# Mutating a nanobody against a bacterial phosphohydrolase

The target was a phosphohydrolase from Gammaproteobacteria: MDLHYWQSQFEAWLGKNHHEQDSAHDIFHFRRVWGTAQKLSTDEDVDWLVVLTACYFHDIVSLPKNHPDRHRSSVLAADAARRILMNDFPAYPEEKLAAVSHAIEAHSFSAHIAPMTSEAKIVQDADRLEALGAIGLARVFAVSGGLGRFAI

The starting binder was a 122-residue nanobody: QVQLQESGGGLVQPGGSLRLSCAASGFTGEILVMYWVRQAPGEGREWVSVIFSDNDSTYYADSVKGRFTIARDNVKNTLYLLMDSLKSDDTAVYYCAAISRPYDSEEVTEHWGQGTQVTVSS

The predicted pose of the binder on its target:
């Protein structure tokens, strides 16, 4: 199964199971983070299924900005993602679950978990660029992405 | 007043090397990310390389990967782009840019330098 298959499966799951108004914004955010991750790196040693999975589930649990336990949002999201993958995606490679959990836990600076893998670093950096991303760098990515060499 | 001042551009033969510098001054907050963008004559802007200030992550466009190196000197507050194995299609104006958060603001601001010309020609 390829990355496009898994991306479609995750988007379908989120559309069905993550219904609130903020879910529609969350799905677009997840898609943008995945797109940014791919623009940041083409390293063949990166496990791109781990990156894809973490991009789509990194923010599935998000406590309000001023919540006293907000620092636990990424840990809670990682735990929820593991359960979703085990219960609703039986074809998902079980050996990748630990790497996905780490990438989700480490994506937020407020969790104070250092990204220890290339996958976790890429997810963190892509998410951070999206949070900063209405400004010049995102505009430059959009211009570069519009060249004809991306027509496949 | 925040300023980014590029230098180090010039004329070089194919296969040659250059080092671009970008001196940053006047920042009253945290610099979050710094990057290089280039614009060749008659073309749109193309990102070249980015460095994140706090985790040392660096990224490169495919067109320059393996040939260019981004680096930062926090003591001198200077960004560098080391360019090796230069080709004619590297000819462009190279701009330094930064995104920062002033200490007294929750919002980020974007800053650009004036650009420095790099010309690769025999």
């Amino acid at each position: 199964m390829d990355l496009h298959y898994w991306q479609s499966q995750f988007e379908a799951w989120l559309g069905k199971n993550h219904h609130e108004q903020d879910s529609a914004h969350d799905i677009f955010h997840f898609r943008r983070v995945w797109g940014t991750a791919q623009k940041l790196s083409t390293d063949e040693d990166v496990d791109w299924l781990v990156v894809l999975t973490a991009c789509y589930f990194h923010d599935i649990v998000s406590l309000p900005k001023n919540h006293p336990d907000r620092h636990r949002s990424s840990v809670l999201a990682a735990d929820a993602a593991r359960r979703i993958l085990m219960n609703d995606f039986p074809a998902y490679p079980e050996e990748k679950l630990a790497a996905v959990s780490h990438a989700i836990e480490a994506h937020s600076f407020s969790a104070h978990i250092a990204p220890m893998t290339s996958e976790a670093k890429i997810v963190q950096d892509a998410d951070r660029l999206e949070a900063l991303g209405a400004i010049g760098l995102a505009r430059v990515f959009a211009v570069s992405g519009g060249l004809g060499r991306f027509a496949i | 007043q925040v300023q980014l001042q590029e230098s180090g551009g010039g004329l070089v033969q194919p296969g040659g090397s250059l080092r671009l510098s970008c001196a940053a001054s006047g920042f009253t907050g945290e610099i979050l990310v710094m990057y290089w963008v280039r614009q060749a004559p008659g073309e749109g802007r193309e990102w070249v390389s980015v460095i994140f200030s706090d985790n040392d992550s660096t990224y490169y466009a495919d067109s320059v990967k393996g040939r260019f190196t981004i680096a930062r000197d926090n003591v001198k507050n200077t960004l560098y782009l080391l360019m090796d194995s230069l080709k004619s299609d590297d000819t462009a104006v190279y701009y330094c840019a930064a995104i920062s958060r002033p200490y007294d603001s929750e919002e980020v601001t974007e800053h650009w330098g004036q650009g420095t010309q790099v010309t690769v020609s025999s």

The site was mostly helical, with polar target residues (Gln124, Asp125, Arg128) beside hydrophobic ones (Leu40, Leu129, Leu132, Ile135, Leu137, Val140, Phe141). The nanobody's CDR2 loop covered the polar part, its CDR3 loop reached Leu132 and Ile135, and its framework Trp47 rested on the target's Val140 and Phe141.

Every structure and outcome here reflects a computer model's view of the interface, and none was measured in a laboratory. Each mutant was made from, and compared with, the best design so far, called the parent. All mutations were in the binder, and numbering runs sequentially along each chain rather than by an antibody scheme.

1. Tyr59→Trp enlarged a CDR2 residue that lay against the target's Leu40 and hydrogen-bonded to its Asp125. This binder was predicted to be a weaker hit than the parent. It could not be placed reliably, perhaps because the bulkier indole could not reproduce tyrosine's fit.

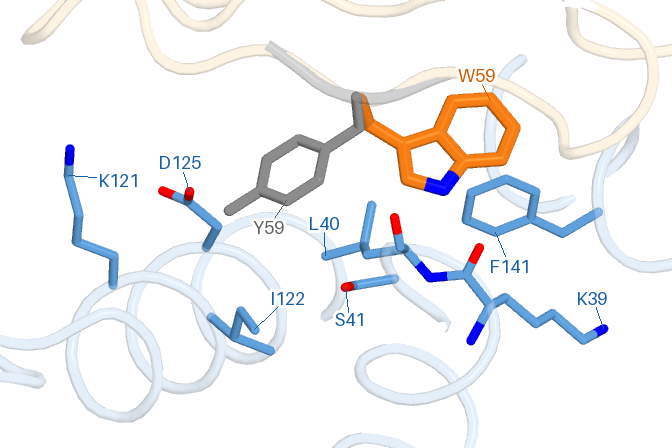
Tyr59→Trp laid onto the parent's pose, with the old side chain gray, the new one orange and target residues, including Leu40 and Asp125, blue. Throughout, dashed lines are the polar contacts of just the one model drawn; the description keeps to bonds found in a majority of the models.

2. Phe52→Thr/Asn55→Gly/Tyr59→Phe altered three neighbors of the target's Asp125. Phe52 had also touched target Arg128 and Leu129, while Asn55 had hydrogen-bonded to target Gln124 and Asp125. The model expected binding to fall. No dependable pose emerged. Losing a ring and two polar groups together plausibly undermined CDR2, though no single mutation could be blamed.

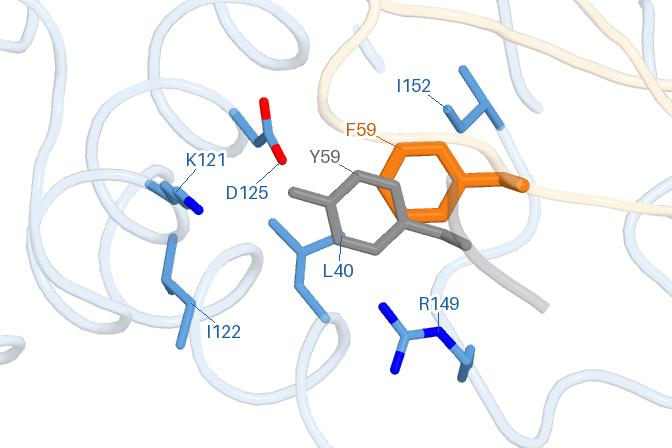
Tyr59→Phe near target Leu40, Ile122 and Asp125.

3. Tyr59→Lys exchanged the ring beside target Leu40 and Asp125 for a flexible, positive side chain. The computed verdict was a loss, and the binder's position was uncertain. Lysine can pair with aspartate, but that possibility apparently did not make up for the tyrosine.

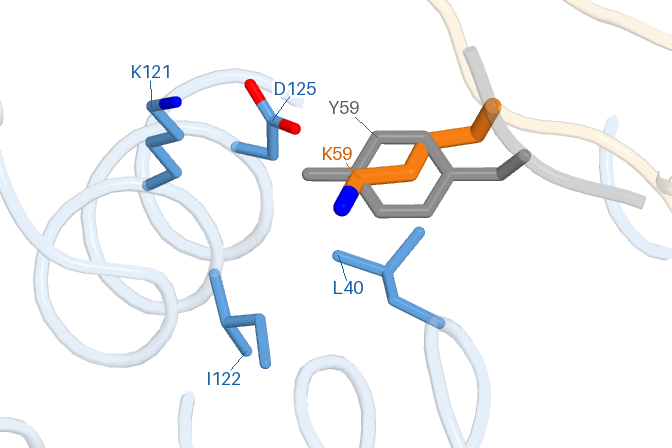
Tyr59→Lys near target Leu40, Lys121 and Asp125.

4. Phe52→His/Asp54→Lys/Asn55→Tyr changed two contacts with target Asp125, along with the aspartate that formed a salt bridge to target Arg128. Predicted binding was judged worse than the parent's. The new contacts were unresolved, although a lysine facing that arginine could have added repulsion.

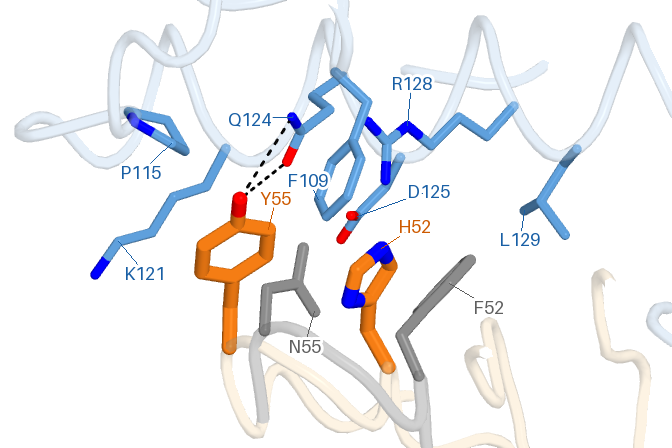
Asn55→Tyr and Phe52→His near target Gln124, Asp125 and Arg128.

5. Tyr35→Phe/Tyr59→Phe/Glu110→Ala removed three polar groups, including the hydroxyl bonded to target Asp125. Tyr35 in CDR1 had no consistent partner, while Glu110 in CDR3 touched target Ile135 and paired with target Arg139. Modelled affinity came out behind the parent's. No trustworthy pose resulted, and keeping both aromatic rings seemed insufficient without these polar groups.

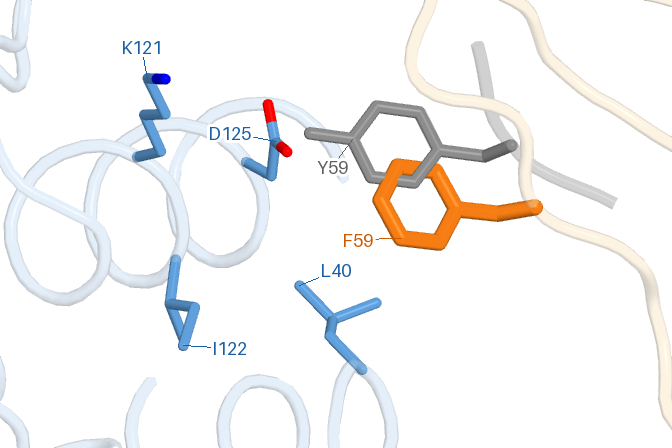
Tyr59→Phe beside target Leu40, Lys121, Ile122 and Asp125.

6. Tyr59→Met put a flexible hydrophobic chain where the ring had met target Leu40 and Asp125. Relative to the parent, it weakened the predicted association. The model found no convincing arrangement, suggesting that hydrophobicity alone was not enough here.

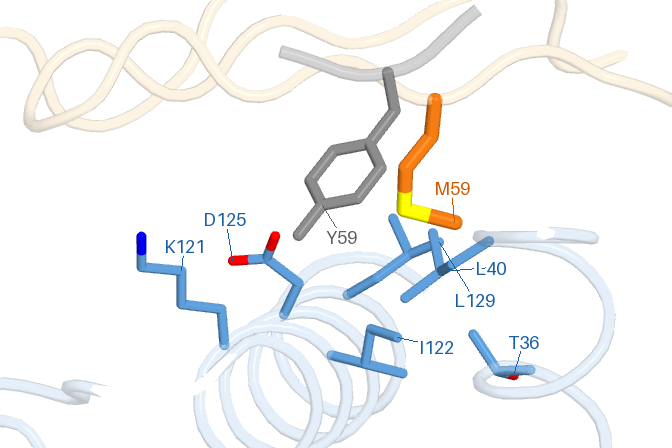
Tyr59→Met near target Leu40, Ile122 and Asp125.

7. Val33→Trp/Tyr35→Lys/Glu110→Leu enlarged a CDR1 residue that grazed target Leu132, charged one with no regular contact, and removed the partner of target Arg139. The resulting binder was a weaker predicted hit. Its placement was unclear, so crowding by tryptophan and a poorly accommodated lysine remained only possible causes.

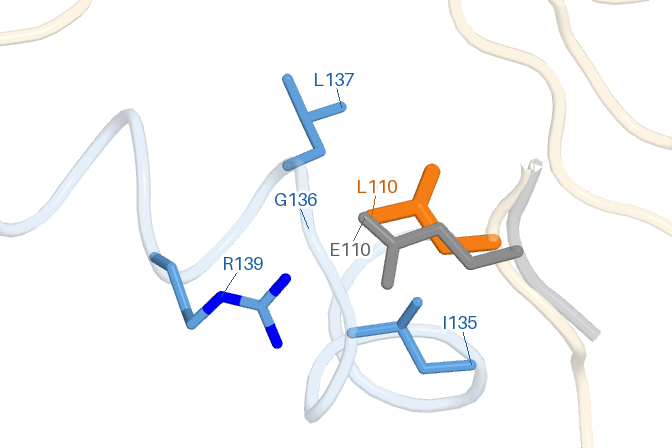
Glu110→Leu laid onto the parent's pose, near target Ile135, Gly136 and Arg139.

8. Tyr59→Val shortened the side chain that reached target Leu40 and Asp125. Binding was expected to fall, and the model settled on no clear pose. Like the other single replacements here, valine lacked tyrosine's combination of a flat ring and a terminal hydroxyl, which may explain their shared outcome.

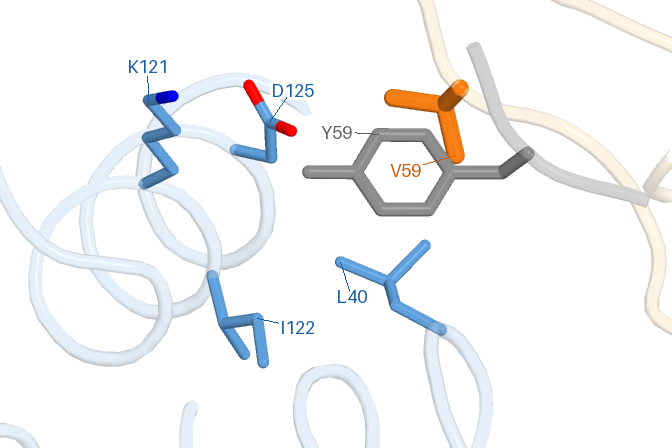
Tyr59→Val near target Leu40, Ile122 and Asp125.

9. Tyr35→Arg/Phe52→Gly/Asn55→Arg replaced an unengaged tyrosine, the ring lying on target Asp125, Arg128 and Leu129, and the amide bonded to target Gln124 and Asp125. The predicted verdict was a loss. Contacts could not be assigned, but glycine may have left a gap, and the arginines may have been too large or too positive.

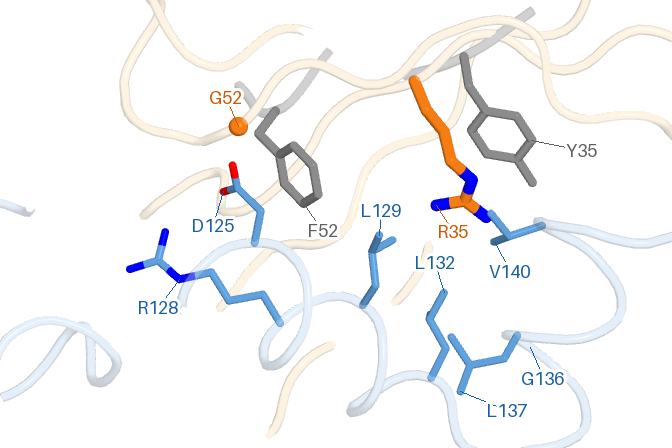
Tyr35→Arg and Phe52→Gly near target Asp125, Arg128, Leu129 and Leu137.

10. Ile99→Val trimmed one carbon from a CDR3 residue with no lasting target contact. Its modelled binding was judged better, and this mutant became the parent. Val99 only brushed target Leu132. Meanwhile, target Arg139 lost both its salt bridge to binder Glu110 and its closeness to the like-charged binder Arg45. The smaller residue may have let the interface settle with less repulsion.

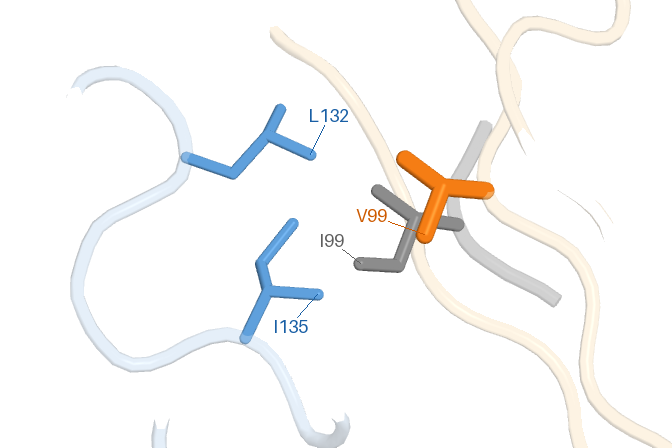
Ile99→Val near target Leu132 and Ile135.

11. Tyr59→Val was tried on this new parent, where the tyrosine touched target Leu40, Ser41 and Ile122 and bonded to target Asp125. Predicted affinity came out behind. The binder shifted, and its Leu32, Val33 and Trp47 gained packing. Val59 still touched target Leu40 and Asp125, but the hydrogen bonds from binder positions 55, 57 and 59 disappeared. Tyrosine thus seemed to hold a whole polar network in register.

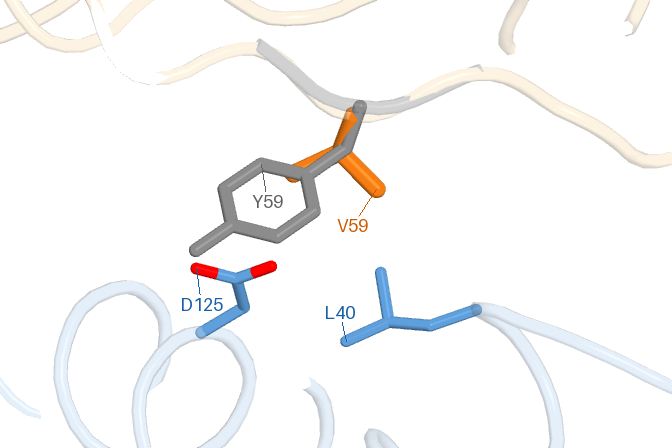
Tyr59→Val beside target Leu40 and Asp125, with the parent laid onto the new pose.

12. Glu110→Ser shortened a residue that now hydrogen-bonded to the backbone of target Gly136. Relative to the parent, this greatly weakened the computed association and left no reliable pose. The salt bridge was already absent in the parent, so glutamate's reach to the backbone was probably what mattered.

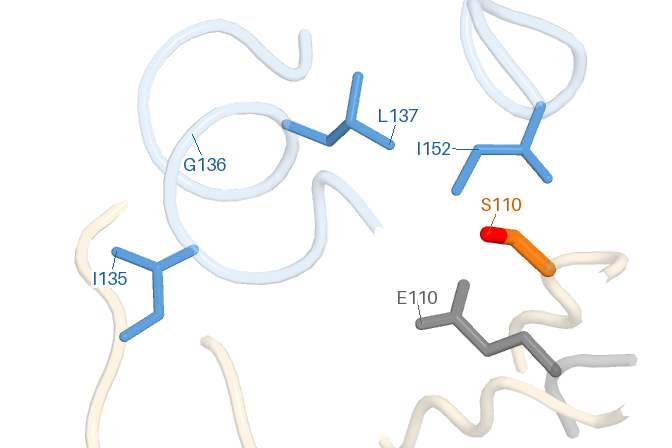
Glu110→Ser near target Ile135, Gly136 and Leu137.

13. Ser53→Ala/Asp54→Ser/Ser105→Gly changed two serines without stable target contacts and the aspartate paired with target Arg128. This binder was predicted to be a stronger hit, and all three mutations were carried forward. Ser54 lay against target Phe109, while Ala53 and Gly105 stayed unengaged. A small neutral residue may have suited that aromatic neighbor, but changes in loop shape could equally have contributed.

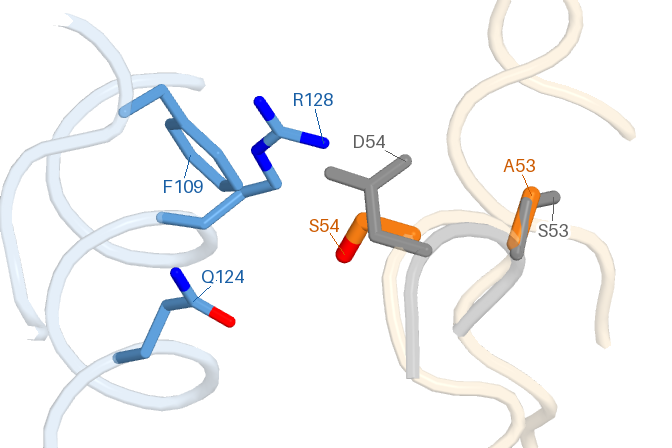
Asp54→Ser and Ser53→Ala near target Phe109, Gln124 and Arg128.

14. Ser54→Asp/Gly105→Ser/Val108→Pro reversed two of those mutations, one beside target Phe109, and replaced a valine resting on target Leu132 and Ile135. The model expected binding to drop. Asp54 kept the Phe109 contact and regained its salt bridge, but Pro108 did not reach target Ile135, and binder Phe52 left target Arg128. Lost packing or a stiffer CDR3 may have outweighed the restored charge pair.

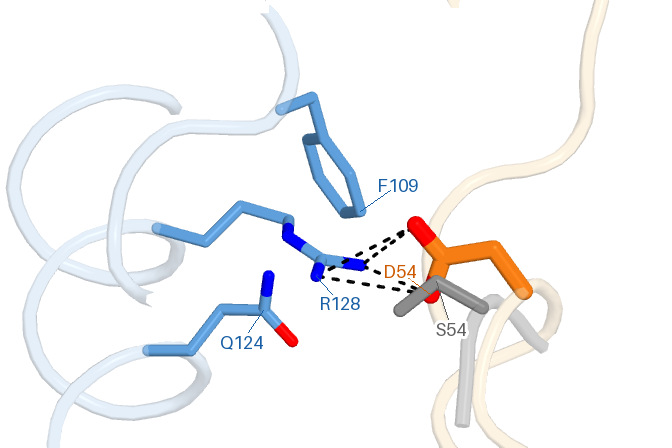
Ser54→Asp near target Phe109, Gln124 and Arg128.

15. Val33→Leu/Val99→Leu/Val108→Glu changed three valines around target Leu132. The first skimmed it, and the other two pressed against both it and target Ile135. The computed verdict was a large loss, with no credible pose. A charge against this hydrophobic patch was a plausible cause, as was crowding by the leucines.

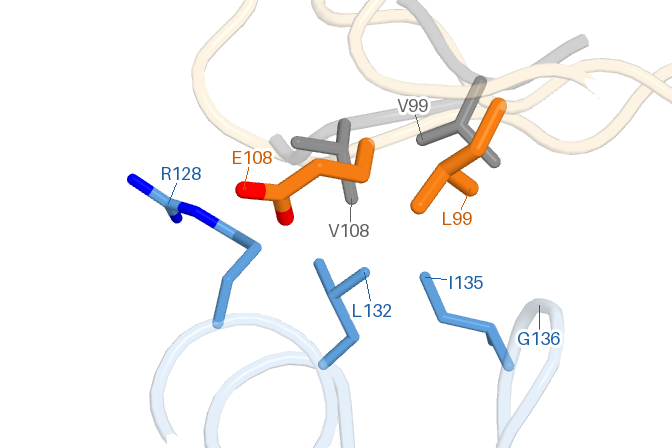
Val99→Leu and Val108→Glu near target Leu132 and Ile135.

16. Tyr35→Val/Ser57→Asn/Val99→Leu altered a tyrosine that by now touched target Leu137 and bonded to its backbone, a serine bonded to target Asp125, and the valine on target Leu132 and Ile135. Predicted affinity came out far behind. In a shifted pose, Asn57 kept the Asp125 bond, Val35 lost the backbone bond, and Leu99 traded target Ile135 for Leu137. Binder Trp47 and Val50 left that leucine, suggesting that the hydrophobic fit had been disturbed.

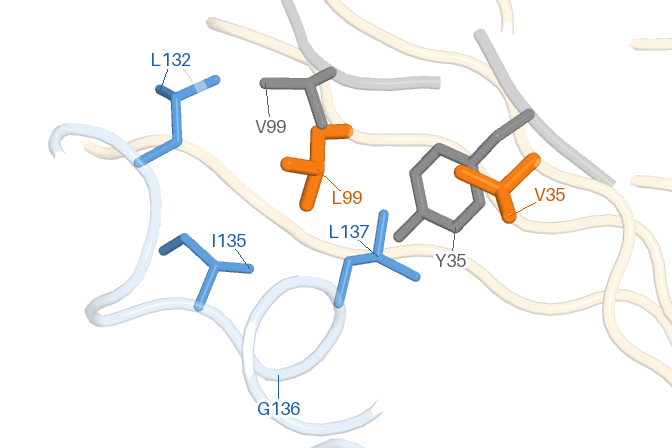
Val99→Leu and Tyr35→Val near target Leu132, Ile135 and Leu137.

17. Val33→Ile/Met34→Glu/Glu106→Asp extended the valine that lightly touched target Leu132 and changed two residues without persistent target contacts. Together they strengthened the predicted association and were kept. Ile33 now sat against target Leu132, and binder Phe52 gained contact with target Leu40. Fuller packing was a likely reason, though Glu34 and Asp106 may have had effects that the contacts did not explain.

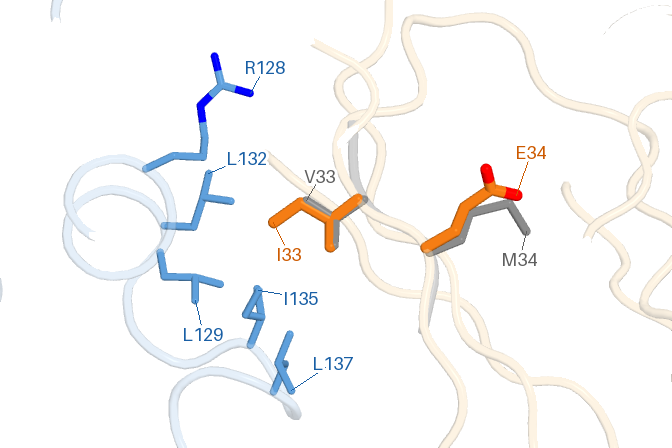
Val33→Ile and Met34→Glu near target Leu129, Leu132 and Leu137.

The best design overall was mutant 17, carrying Val33→Ile/Met34→Glu/Ser53→Ala/Asp54→Ser/Ile99→Val/Ser105→Gly/Glu106→Asp. It was predicted to bind far better than the starting nanobody, with moderate confidence in its modelled interface.

Its sequence was: QVQLQESGGGLVQPGGSLRLSCAASGFTGEILIEYWVRQAPGEGREWVSVIFASNDSTYYADSVKGRFTIARDNVKNTLYLLMDSLKSDDTAVYYCAAVSRPYDGDEVTEHWGQGTQVTVSS

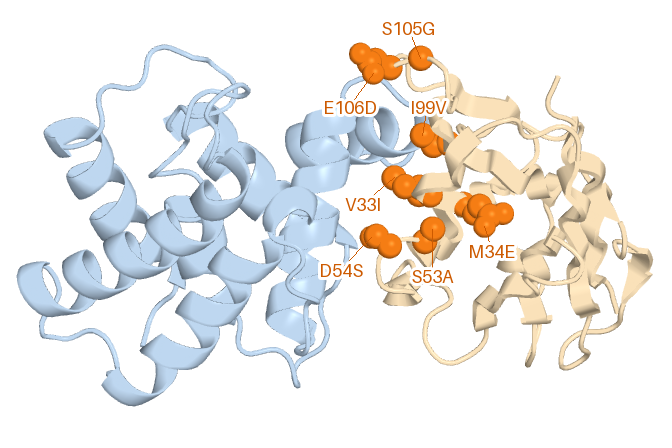
The final complex, with the target pale blue, the binder pale orange and side chains that differ from the start as orange spheres.

For this target, the predictions favored a binder that surrounded the target's Asp125 with neutral hydrogen-bond donors: Asn55, Ser57 and especially Tyr59, where every single replacement fared worse. Binder Phe52 supplied aromatic packing alongside them. Over the target's hydrophobic patch at Leu132 and Ile135, they favored compact, branched side chains in binder Ile33, Val99 and Val108. Binder Tyr35 and Glu110 were long enough to bond to the target's backbone at Leu137 and Gly136, respectively. The binder's Trp47 and Val50 added hydrophobic contact and its Asp62 bonded to target Thr42, though these three were never varied.

The predictions argued against replacing binder Tyr59 or shortening Glu110. They also disfavored combinations that replaced Tyr35, Phe52 or Asn55, or put leucine at 99 or glutamate or proline at 108, although those mutations were not tested alone. Salt bridges to the target's Arg128 and Arg139 appeared dispensable, since the most favored design had neither.